This target is an ATPase from the bacterial phylum Chloroflexota, and the sequence used here may be only one domain of it. The binder is an 85-residue minibinder, mostly three helices.

Target sequence: MNENRIRQVLDIEKKAQENYEAALNEAQQLPALAEQEAQEIVNKARREAQEEARQIVTRAKAAGEIDRILAEAEEKNRQLEALAMSNFDRAVNYILDRVTGRE

Starting binder: MSKKERRKKRIKRLRKQAKILEKLLEEYPDLSEELKELIKALIKLIKAYIDYLEHPDESGVNREIIMKDILAFLAKIIEKLKKLD

Predicted complex (target, then binder):
């Protein structure tokens, strides 16, 4: 009887020790799991911010290229228009000189 | 000078040039038929260029194509004028 009671007390203490160690181990892991989740939230936000920044840069480059293309076309048209005026002047002056004896 | 002011000035000059050429055809009826045809072609081309200047185009590509055609035809008129004799 006494021996059997002593064994029961030792078994209860062993189980209580195991339960305490498991609870302590679990409690020690909670801050690390929360830190990992917080780090993943930060990492996700950073990746999303980097992607958004890349899209903004891409759209800005496309808009700037369109503006540059239009400016280049306008400058080329301006040069062609000036050349046309010069050639009209040449043609008209050539005819005038031939017909009227102008220098 | 603004872009609109430059175009107005060019249109005014081109209209004066067209009138001068029209008067030449009236005042000198004895010009060779080849020279008369070149003067008439130049008047038509001046009027086409005035129409181009009066109708601005939003697209530089279309304006460039029209300008190249005008310049090519004008160069041909000048070449033929130089060969008359």
């Amino acid at each position: 009887m006494n021996e059997n009671r002593i064994r029961q007390v030792l078994d209860i203490e062993k189980k209580a020790q195991e339960n305490y160690e498991a609870a302590l181990n679990e409690a020690q892991q909670l801050p690390a799991l929360a830190e990992q989740e917080a780090q993943e939230i930060v990492n996700k936000a950073r990746r999303e911010a980097q992607e958004e920044a890349r899209q903004i840069v891409t759209r800005a480059k496309a808009a700037g290229e369109i503006d540059r293309i239009l400016a280049e076309a306008e400058e080329k048209n301006r040069q062609l228009e000036a050349l046309a005026m010069s050639n009209f002047d040449r043609a008209v002056n050539y005819i005038l000189d031939r017909v009227t004896g102008r220098e | 000078m603004s872009k609109k002011e430059r175009r107005k000035k060019r249109i005014k000059r081109l209209r004066k040039q067209a009138k001068i050429l029209e008067k030449l055809l009236e005042e000198y009826p004895d010009l060779s038929e080849e020279l008369k045809e070149l003067i008439k072609a130049l008047i038509k081309l001046i009027k086409a260029y005035i129409d181009y200047l009066e109708h601005p185009d939003e697209s530089g590509v279309n304006r460039e194509i029209i300008m190249k055609d005008i310049l090519a035809f004008l160069a041909k008129i000048i070449e033929k004028l130089k060969k008359l004799d």

The site lies on two helical stretches of the target, roughly A27 to I56 and L70 to V99. The second stretch supplies a greasy strip: L80, L83, A84, M85, F88, A91, V92, I95, L96 and V99. Charged residues flank it, with E74, E81 and D89 negative and K76, R90 and R98 positive. The starting binder lays leucines and isoleucines along the strip and places charged side chains around it.

Every structure and every binding outcome below was computed, not measured in a laboratory. Each variant was compared with the parent, meaning the best design up to that point.

## Variant 1: R6E/R7N/L14W

These three substitutions sat on the binder's first helix. L14 packed against the target's M85 and F88. R6 only just reached R78, and R7 had no lasting contact.

Scored against the target, the variant showed a predicted loss in affinity, so the parent was kept. E6 formed a salt bridge with R78, and W14 gained a hydrogen bond to E81 while packing on E81, A84 and M85. But W14 no longer touched F88, the binder shifted, and R13 and Q17 both lost their polar contacts with D89. Those losses may have outweighed the gains, though the three edits cannot be separated.

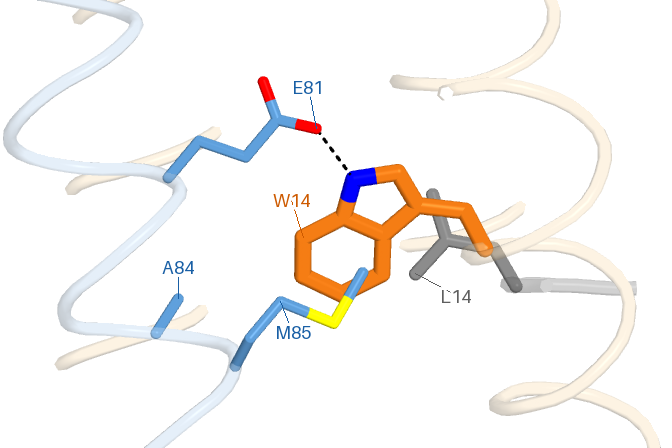
L14W with the target's E81, A84 and M85, the old side chain in gray, the new one in orange and the target in blue. Throughout, dashed lines are the polar contacts of just the one model drawn; the text goes by what most predictions agree on, which may be fewer bonds.

## Variant 2: L21N/L71W/K82M

L21, on helix 1, packed on the target's V92 and I95. L71, on helix 3, packed on L80, L83 and A84. K82, near the end of helix 3, sat close to R90, a residue of like charge.

Set against the parent, this variant's predicted binding was far inferior, and it was dropped. N21 made only slight contact with V92 and I95. W71 kept L83 and A84 but exchanged L80 for N87, and M82 just grazed Y94. The pose moved as well. Polar asparagine is probably a poor match for V92 and I95, though it may not be the only cause.

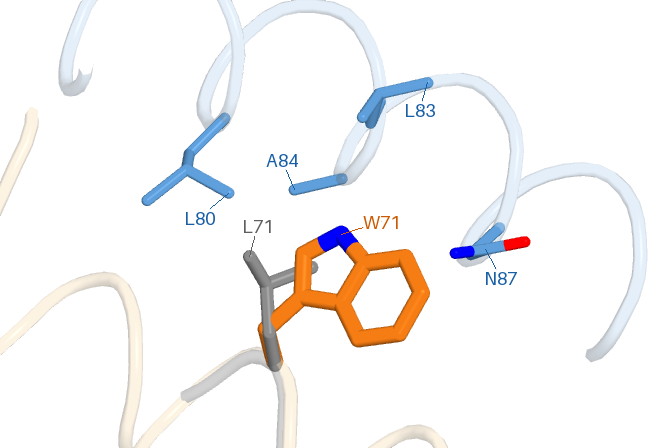
L71W beside the target's L80, L83, A84 and N87.

## Variant 3: K68R/L71K/L74A

All three positions are on helix 3. K68 sat near the target's K76, like charge facing like. L71 packed on L80, L83 and A84, and L74 on N87 and F88.

With these substitutions, the binder was predicted to hold the target far more loosely than the parent, which stayed in place. The model settled on no reliable pose, so there are no new contacts to read. A plausible reason is that L71K put a charge against a greasy patch while L74A removed bulk beside F88.

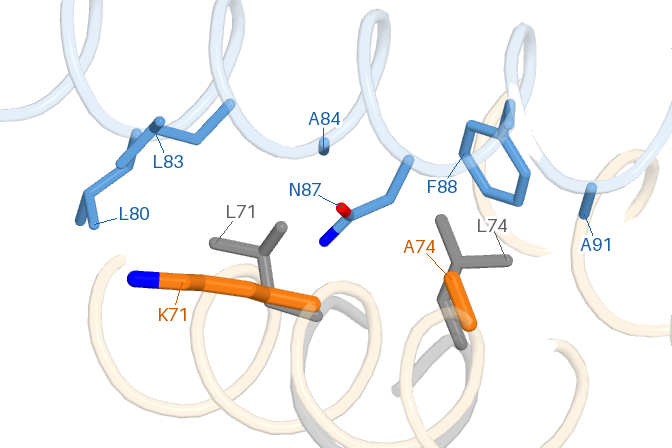
L71K and L74A near the target's L80, L83, A84, N87, F88 and A91.

## Variant 4: Q17S/L24I/Y28L

Q17 hydrogen-bonded to the target's D89 and packed on V92. Further along, L24 packed on L96, and Y28, in the loop after helix 1, packed on V99.

Predicted binding was strongly reduced, and the parent stood. Again the binding pose could not be trusted, so the contacts don't show which change mattered. Serine is shorter than glutamine and may not have reached D89, but that is only a guess.

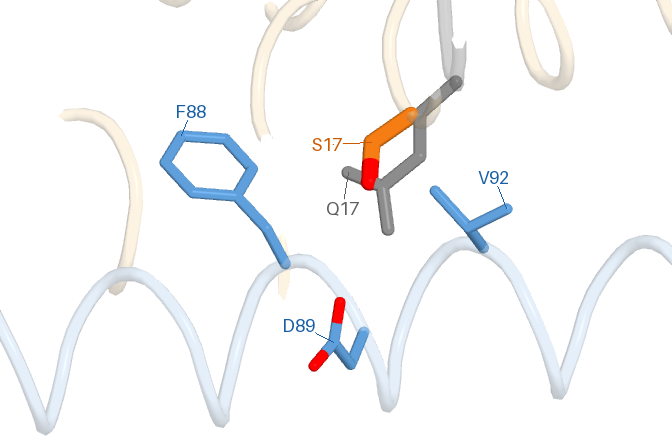
Q17S by the target's F88, D89 and V92.

## Variant 5: L24V/M67L/D69E

L24 packed on the target's L96. M67, on helix 3, packed on L80 and E81, while D69 had no steady partner.

Per the model, this set probably boosts affinity, and it became the new parent. V24 packed on V99 instead of L96, L67 added N77 to its contacts, and E69 reached A45. Elsewhere, the binder's D51 formed a salt bridge with R46, I65 packed on A49 and I66 on R46. The broader contact with the target's first stretch may have helped, but no single substitution can claim the credit.

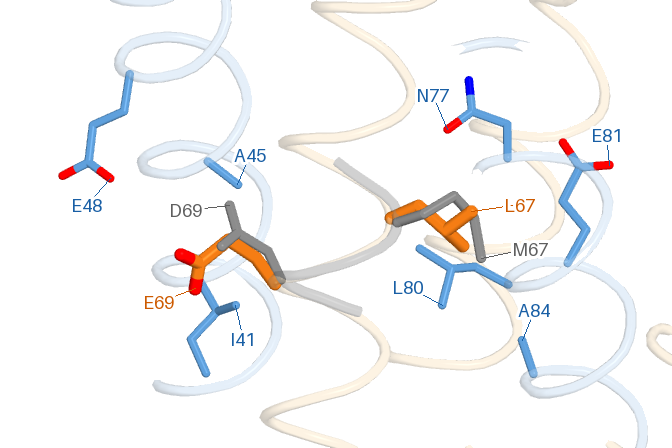
M67L and D69E around the target's I41, A45, E48, N77, L80, E81 and A84.

## Variant 6: L35H/L71N/L84I

L35, on helix 2, lay at the edge of the target's R98. L71 packed on L80, L83 and A84. L84, near the C-terminus, made a hydrogen bond to R98 through its own backbone.

The variant showed a large predicted loss in affinity, and the parent was retained. N71 hydrogen-bonded to the backbone of L80 and A84 and to N87, yet it no longer packed on L80. H35 and I84 had no steady contacts. Extra hydrogen bonds at position 71 apparently did not make up for what was lost, perhaps because a polar side chain suits this greasy patch poorly.

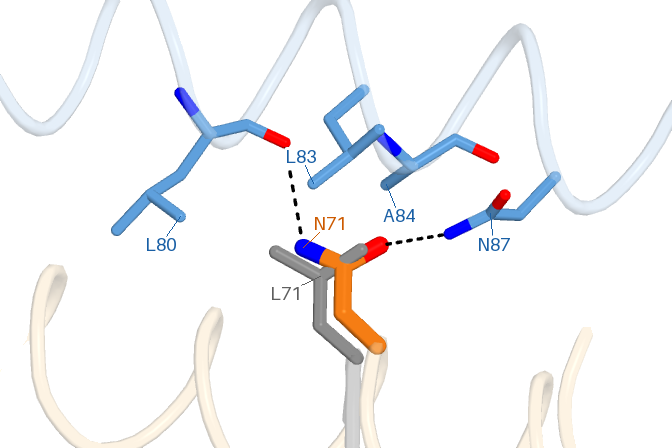
L71N among the target's L80, L83, A84 and N87.

## Variant 7: L42V/L84I/D85P

L42, on helix 2, packed on the target's F88, A91 and V92. L84 gave R98 a backbone hydrogen bond, and neighboring D85 formed a salt bridge with R98.

Compared with the parent, the variant was predicted to bind far less well, so nothing was carried forward. No dependable pose emerged. Proline has no charge to offer R98, which may be part of the problem, but valine's smaller size at position 42 could matter too.

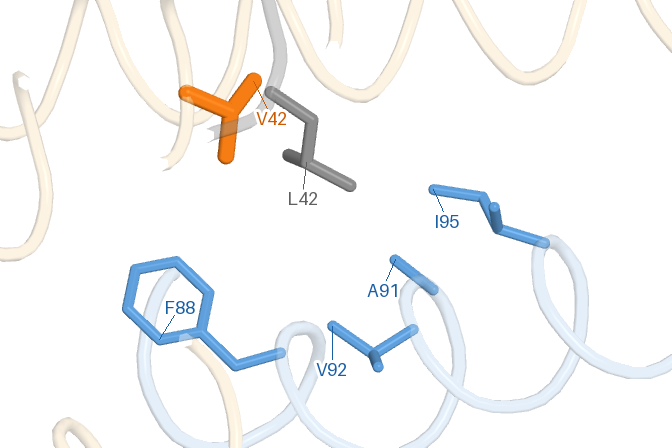
L42V facing the target's F88, A91, V92 and I95.

## Variant 8: L31W/I46T/L81Y

L31, in the loop after helix 1, packed on the target's V99, and I46, on helix 2, packed on F88. L81, late in helix 3, packed on A91, Y94 and I95, with a backbone hydrogen bond to Y94.

The modified binder was predicted to grip the target much more loosely than the parent, which remained the best. W31 spread over I95, R98 and V99, and T46 still packed on F88. Y81 picked up R98 but lost A91 and the backbone bond to Y94, and the pose shifted. More contact from large aromatics did not translate into better predicted binding; their bulk may have disturbed the fit.

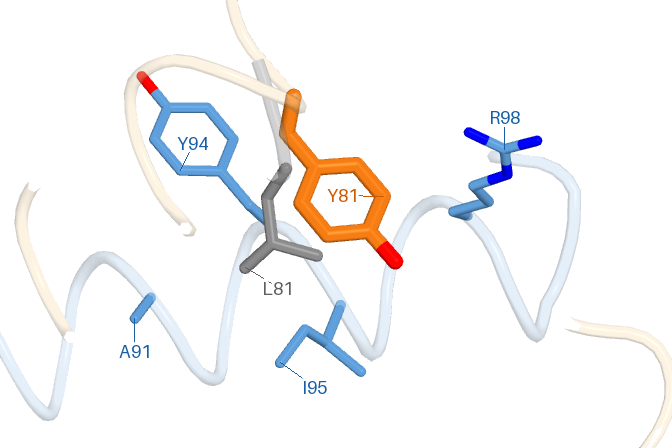
L81Y next to the target's A91, Y94, I95 and R98.

## Variant 9: L14F/E37L/K82W

L14 packed on the target's M85 and F88. The binder's E37, on helix 2, packed on A34, and K82 sat near like-charged R90.

Predicted binding fell sharply, and the parent was unchanged. The model gave no pose worth interpreting, so the contacts cannot explain the result or single out one of the three substitutions.

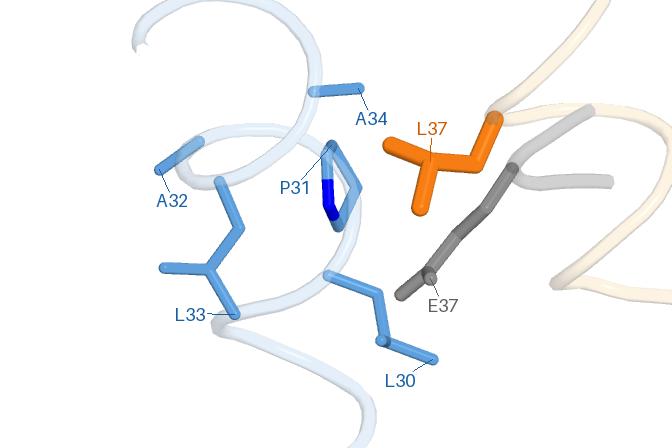
E37L near the target's L30, P31, A32, L33 and A34.

## Variant 10: Y52V/L67M/L74M

Y52, on helix 2, hydrogen-bonded to the target's E81 and packed on it. L67 packed on N77, L80 and E81, and L74 on N87 and F88.

Per the model, the combination probably lowers affinity by a wide margin, and it was set aside. V52 lost E81 and only skimmed R46. M67, a return to the starting residue, dropped N77, while M74 kept both partners. Y49 also lost its hydrogen bond to the backbone of E81. Valine's side chain cannot hydrogen-bond, a likely contributor to the decline.

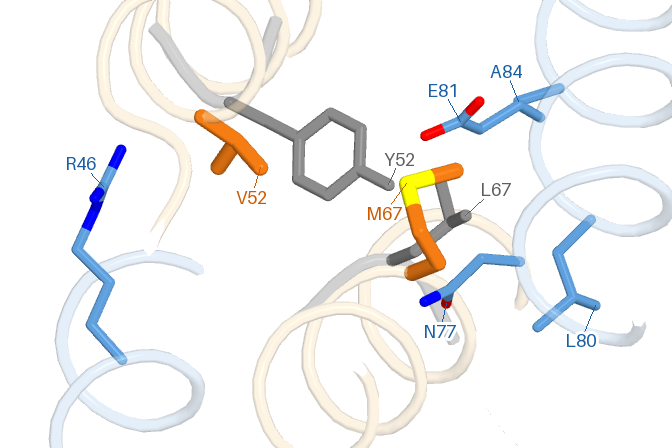
L67M and Y52V with the target's R46, N77, L80, E81 and A84.

## Variant 11: R13H/Y28Q/I65W

R13 packed on the target's M85 and formed a salt bridge with D89. Y28 packed on V99, and I65, on helix 3, packed on A49 and E52.

The score again showed a large predicted loss in affinity, and the parent carried on. There was no trustworthy pose to inspect. Histidine is less reliably charged than arginine, so the pairing with D89 may have weakened, but the other two changes could be equally to blame.

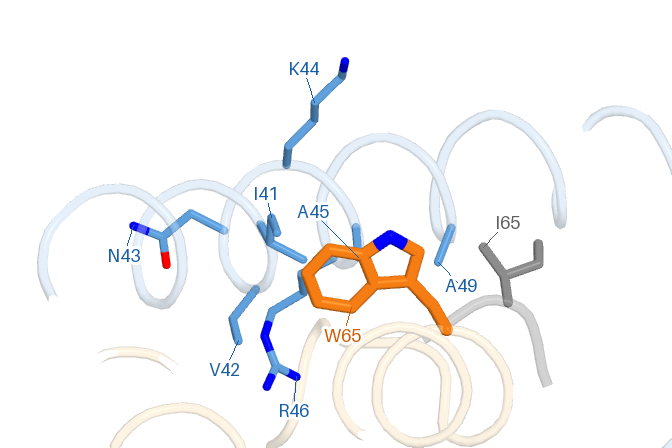
I65W against the target's I41, V42, N43, K44, A45, R46 and A49.

## Variant 12: R10D/G60V/K82E

R10 formed a salt bridge with the target's E81 and packed on M85. G60, at the start of helix 3, made a backbone hydrogen bond to N77. K82 still faced R90, positive against positive.

Against the parent, predicted binding was superior, so all three substitutions were carried forward. E82 formed a salt bridge with R90 and packed on Y94. V60 kept the backbone bond and added packing on A73 and E74. D10 gave up E81, but the binder's R7 now bridged to it. Replacing a like-charge clash with an opposite-charge pair is a reasonable explanation, though V60 may have contributed.

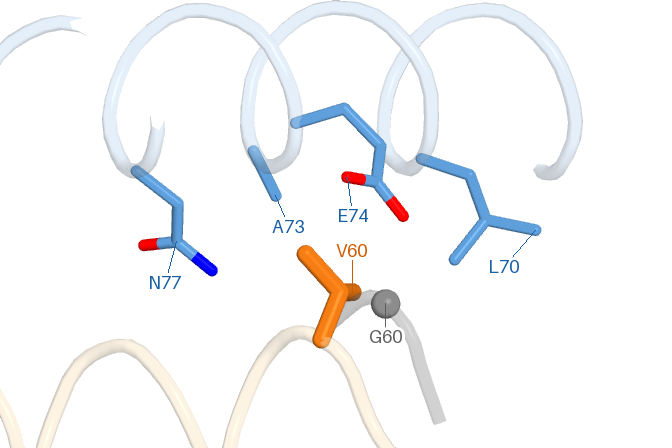
G60V near the target's L70, A73, E74 and N77.

## Variant 13: E27D/Y49F/R63E

E27 had no steady contact. Y49, on helix 2, packed on the target's A84 and F88, and R63, on helix 3, formed a salt bridge with E74.

The altered binder was predicted to hold on about as tightly as the parent, which was kept. F49 packed on A84, M85 and F88. E63 lost the bridge to E74 and sat near E81, like charge to like. The aromatic ring's added contact may have offset that cost, but the trial does not isolate either effect.

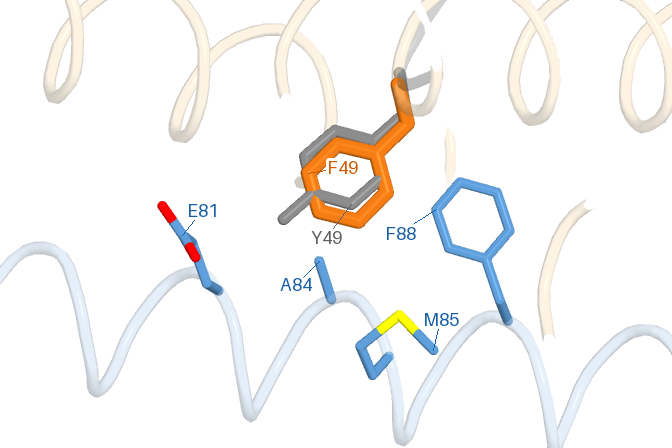
Y49F over the target's E81, A84, M85 and F88.

## Variant 14: S32P/E64Q/F73Y

S32, in the loop before helix 2, touched nothing steadily. E64 packed on the target's K76 and formed a salt bridge with it. F73 packed on the target's E37 and I41.

Predicted binding dropped heavily, and the parent survived. The pose was too uncertain to read. Glutamine is neutral and cannot form a salt bridge with K76, which may have hurt, but the other substitutions remain possible causes.

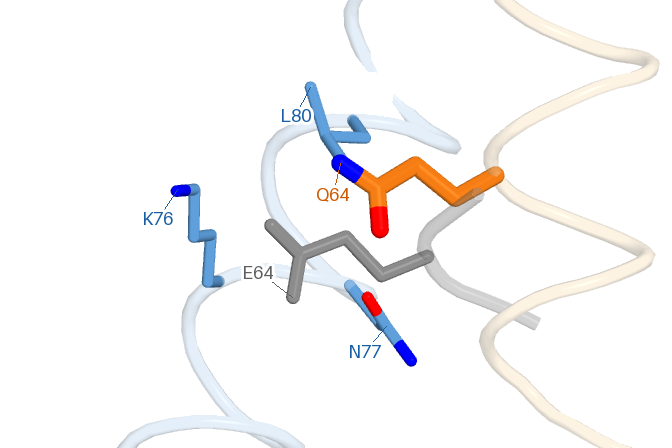
E64Q beside the target's K76, N77 and L80.

## Variant 15: L31F/E37R/L81Y

L31 packed on the target's V99. The binder's E37 packed on L30 and P31, and L81 on A91, Y94 and I95, with its backbone bond to Y94.

Per the model, these changes probably lower affinity, and the parent was not replaced. F31 kept V99, but R37 had no steady contact. Y81 lost A91 and the backbone bond, and L84 lost its backbone bond to R98. E82 gained a hydrogen bond to Y94. As before, tyrosine may be too large to sit at position 81 as leucine did.

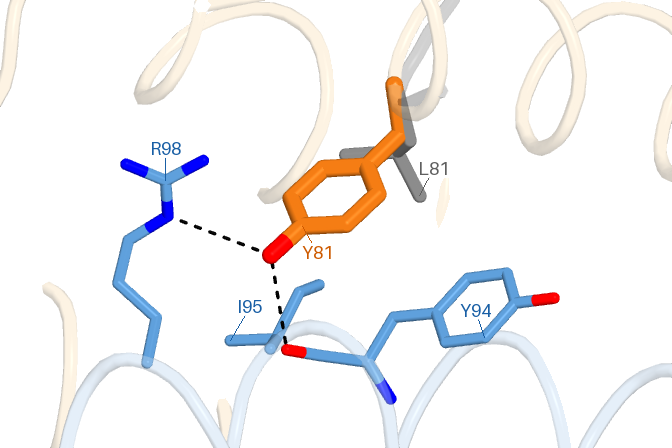
L81Y with the target's Y94, I95 and R98.

## Variant 16: R7E/I66S/I78V

R7 formed a salt bridge with the target's E81. I66 packed on A45, and I78 on N87 and A91, both from helix 3.

Scored against the target, the variant showed no predicted change in affinity, and the parent stayed. E7 faced E81 with like charge, S66 lost its contact, and V78 kept A91 while trading N87 for R90. The contacts alone don't explain why such losses cost so little.

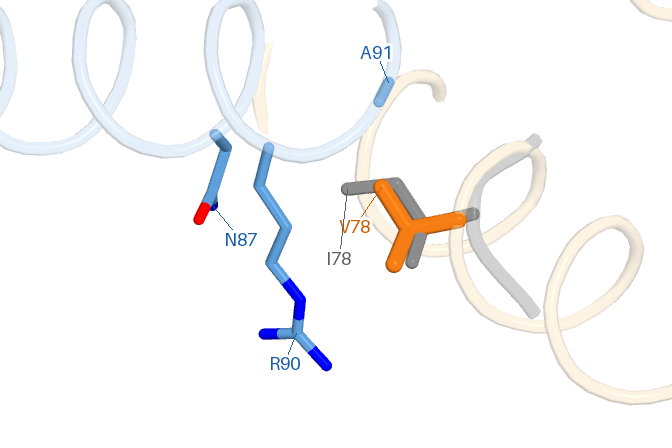
I78V by the target's N87, R90 and A91.

## The final design

The overall best was the parent established by variant 12. It carries L24V/M67L/D69E and R10D/G60V/K82E, and it was predicted to bind better than the starting binder.

Final binder: MSKKERRKKDIKRLRKQAKILEKVLEEYPDLSEELKELIKALIKLIKAYIDYLEHPDESVVNREIILKEILAFLAKIIEKLEKLD

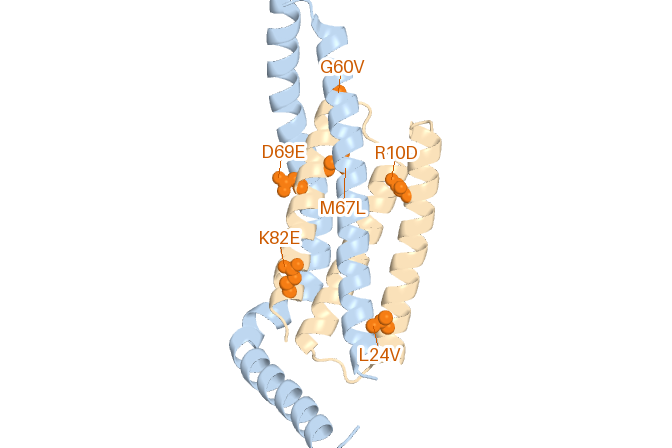
The whole final complex, with the target in pale blue, the binder in pale orange and the side chains that differ from the start as orange spheres.

## What this target wants from a binder

The predictions favor a greasy core along L80 to V99. On the binder, L14, L21, L42, L71, L74 and L81 carry much of it. Position 71 is the most consistent case: tryptophan, lysine and asparagine each appeared in a heavily weakened variant. Aromatics at 14 and 81 also appeared only in losing sets. Leucine looks the safest choice at all of these positions, although every test came with other edits. Position 78 seems more forgiving, since valine appeared in a set that cost nothing.

Around the core, the predictions favor matched charges. Glutamate at 82 suits R90, glutamate at 64 suits K76, and arginine at 13 suits D89. Not every charge pair appears essential, because sets that reversed R7 or R63 came out level. Tyrosine at 52 is worth keeping for E81, while phenylalanine at 49 seems tolerable.

Leucine at 67 and valine at 60 both belonged to improved sets and extend packing around N77 and A73. What to avoid, with the caution that bundled edits demand, is polar or charged side chains against the greasy strip, oversized aromatics in place of its leucines, and like charges facing R90.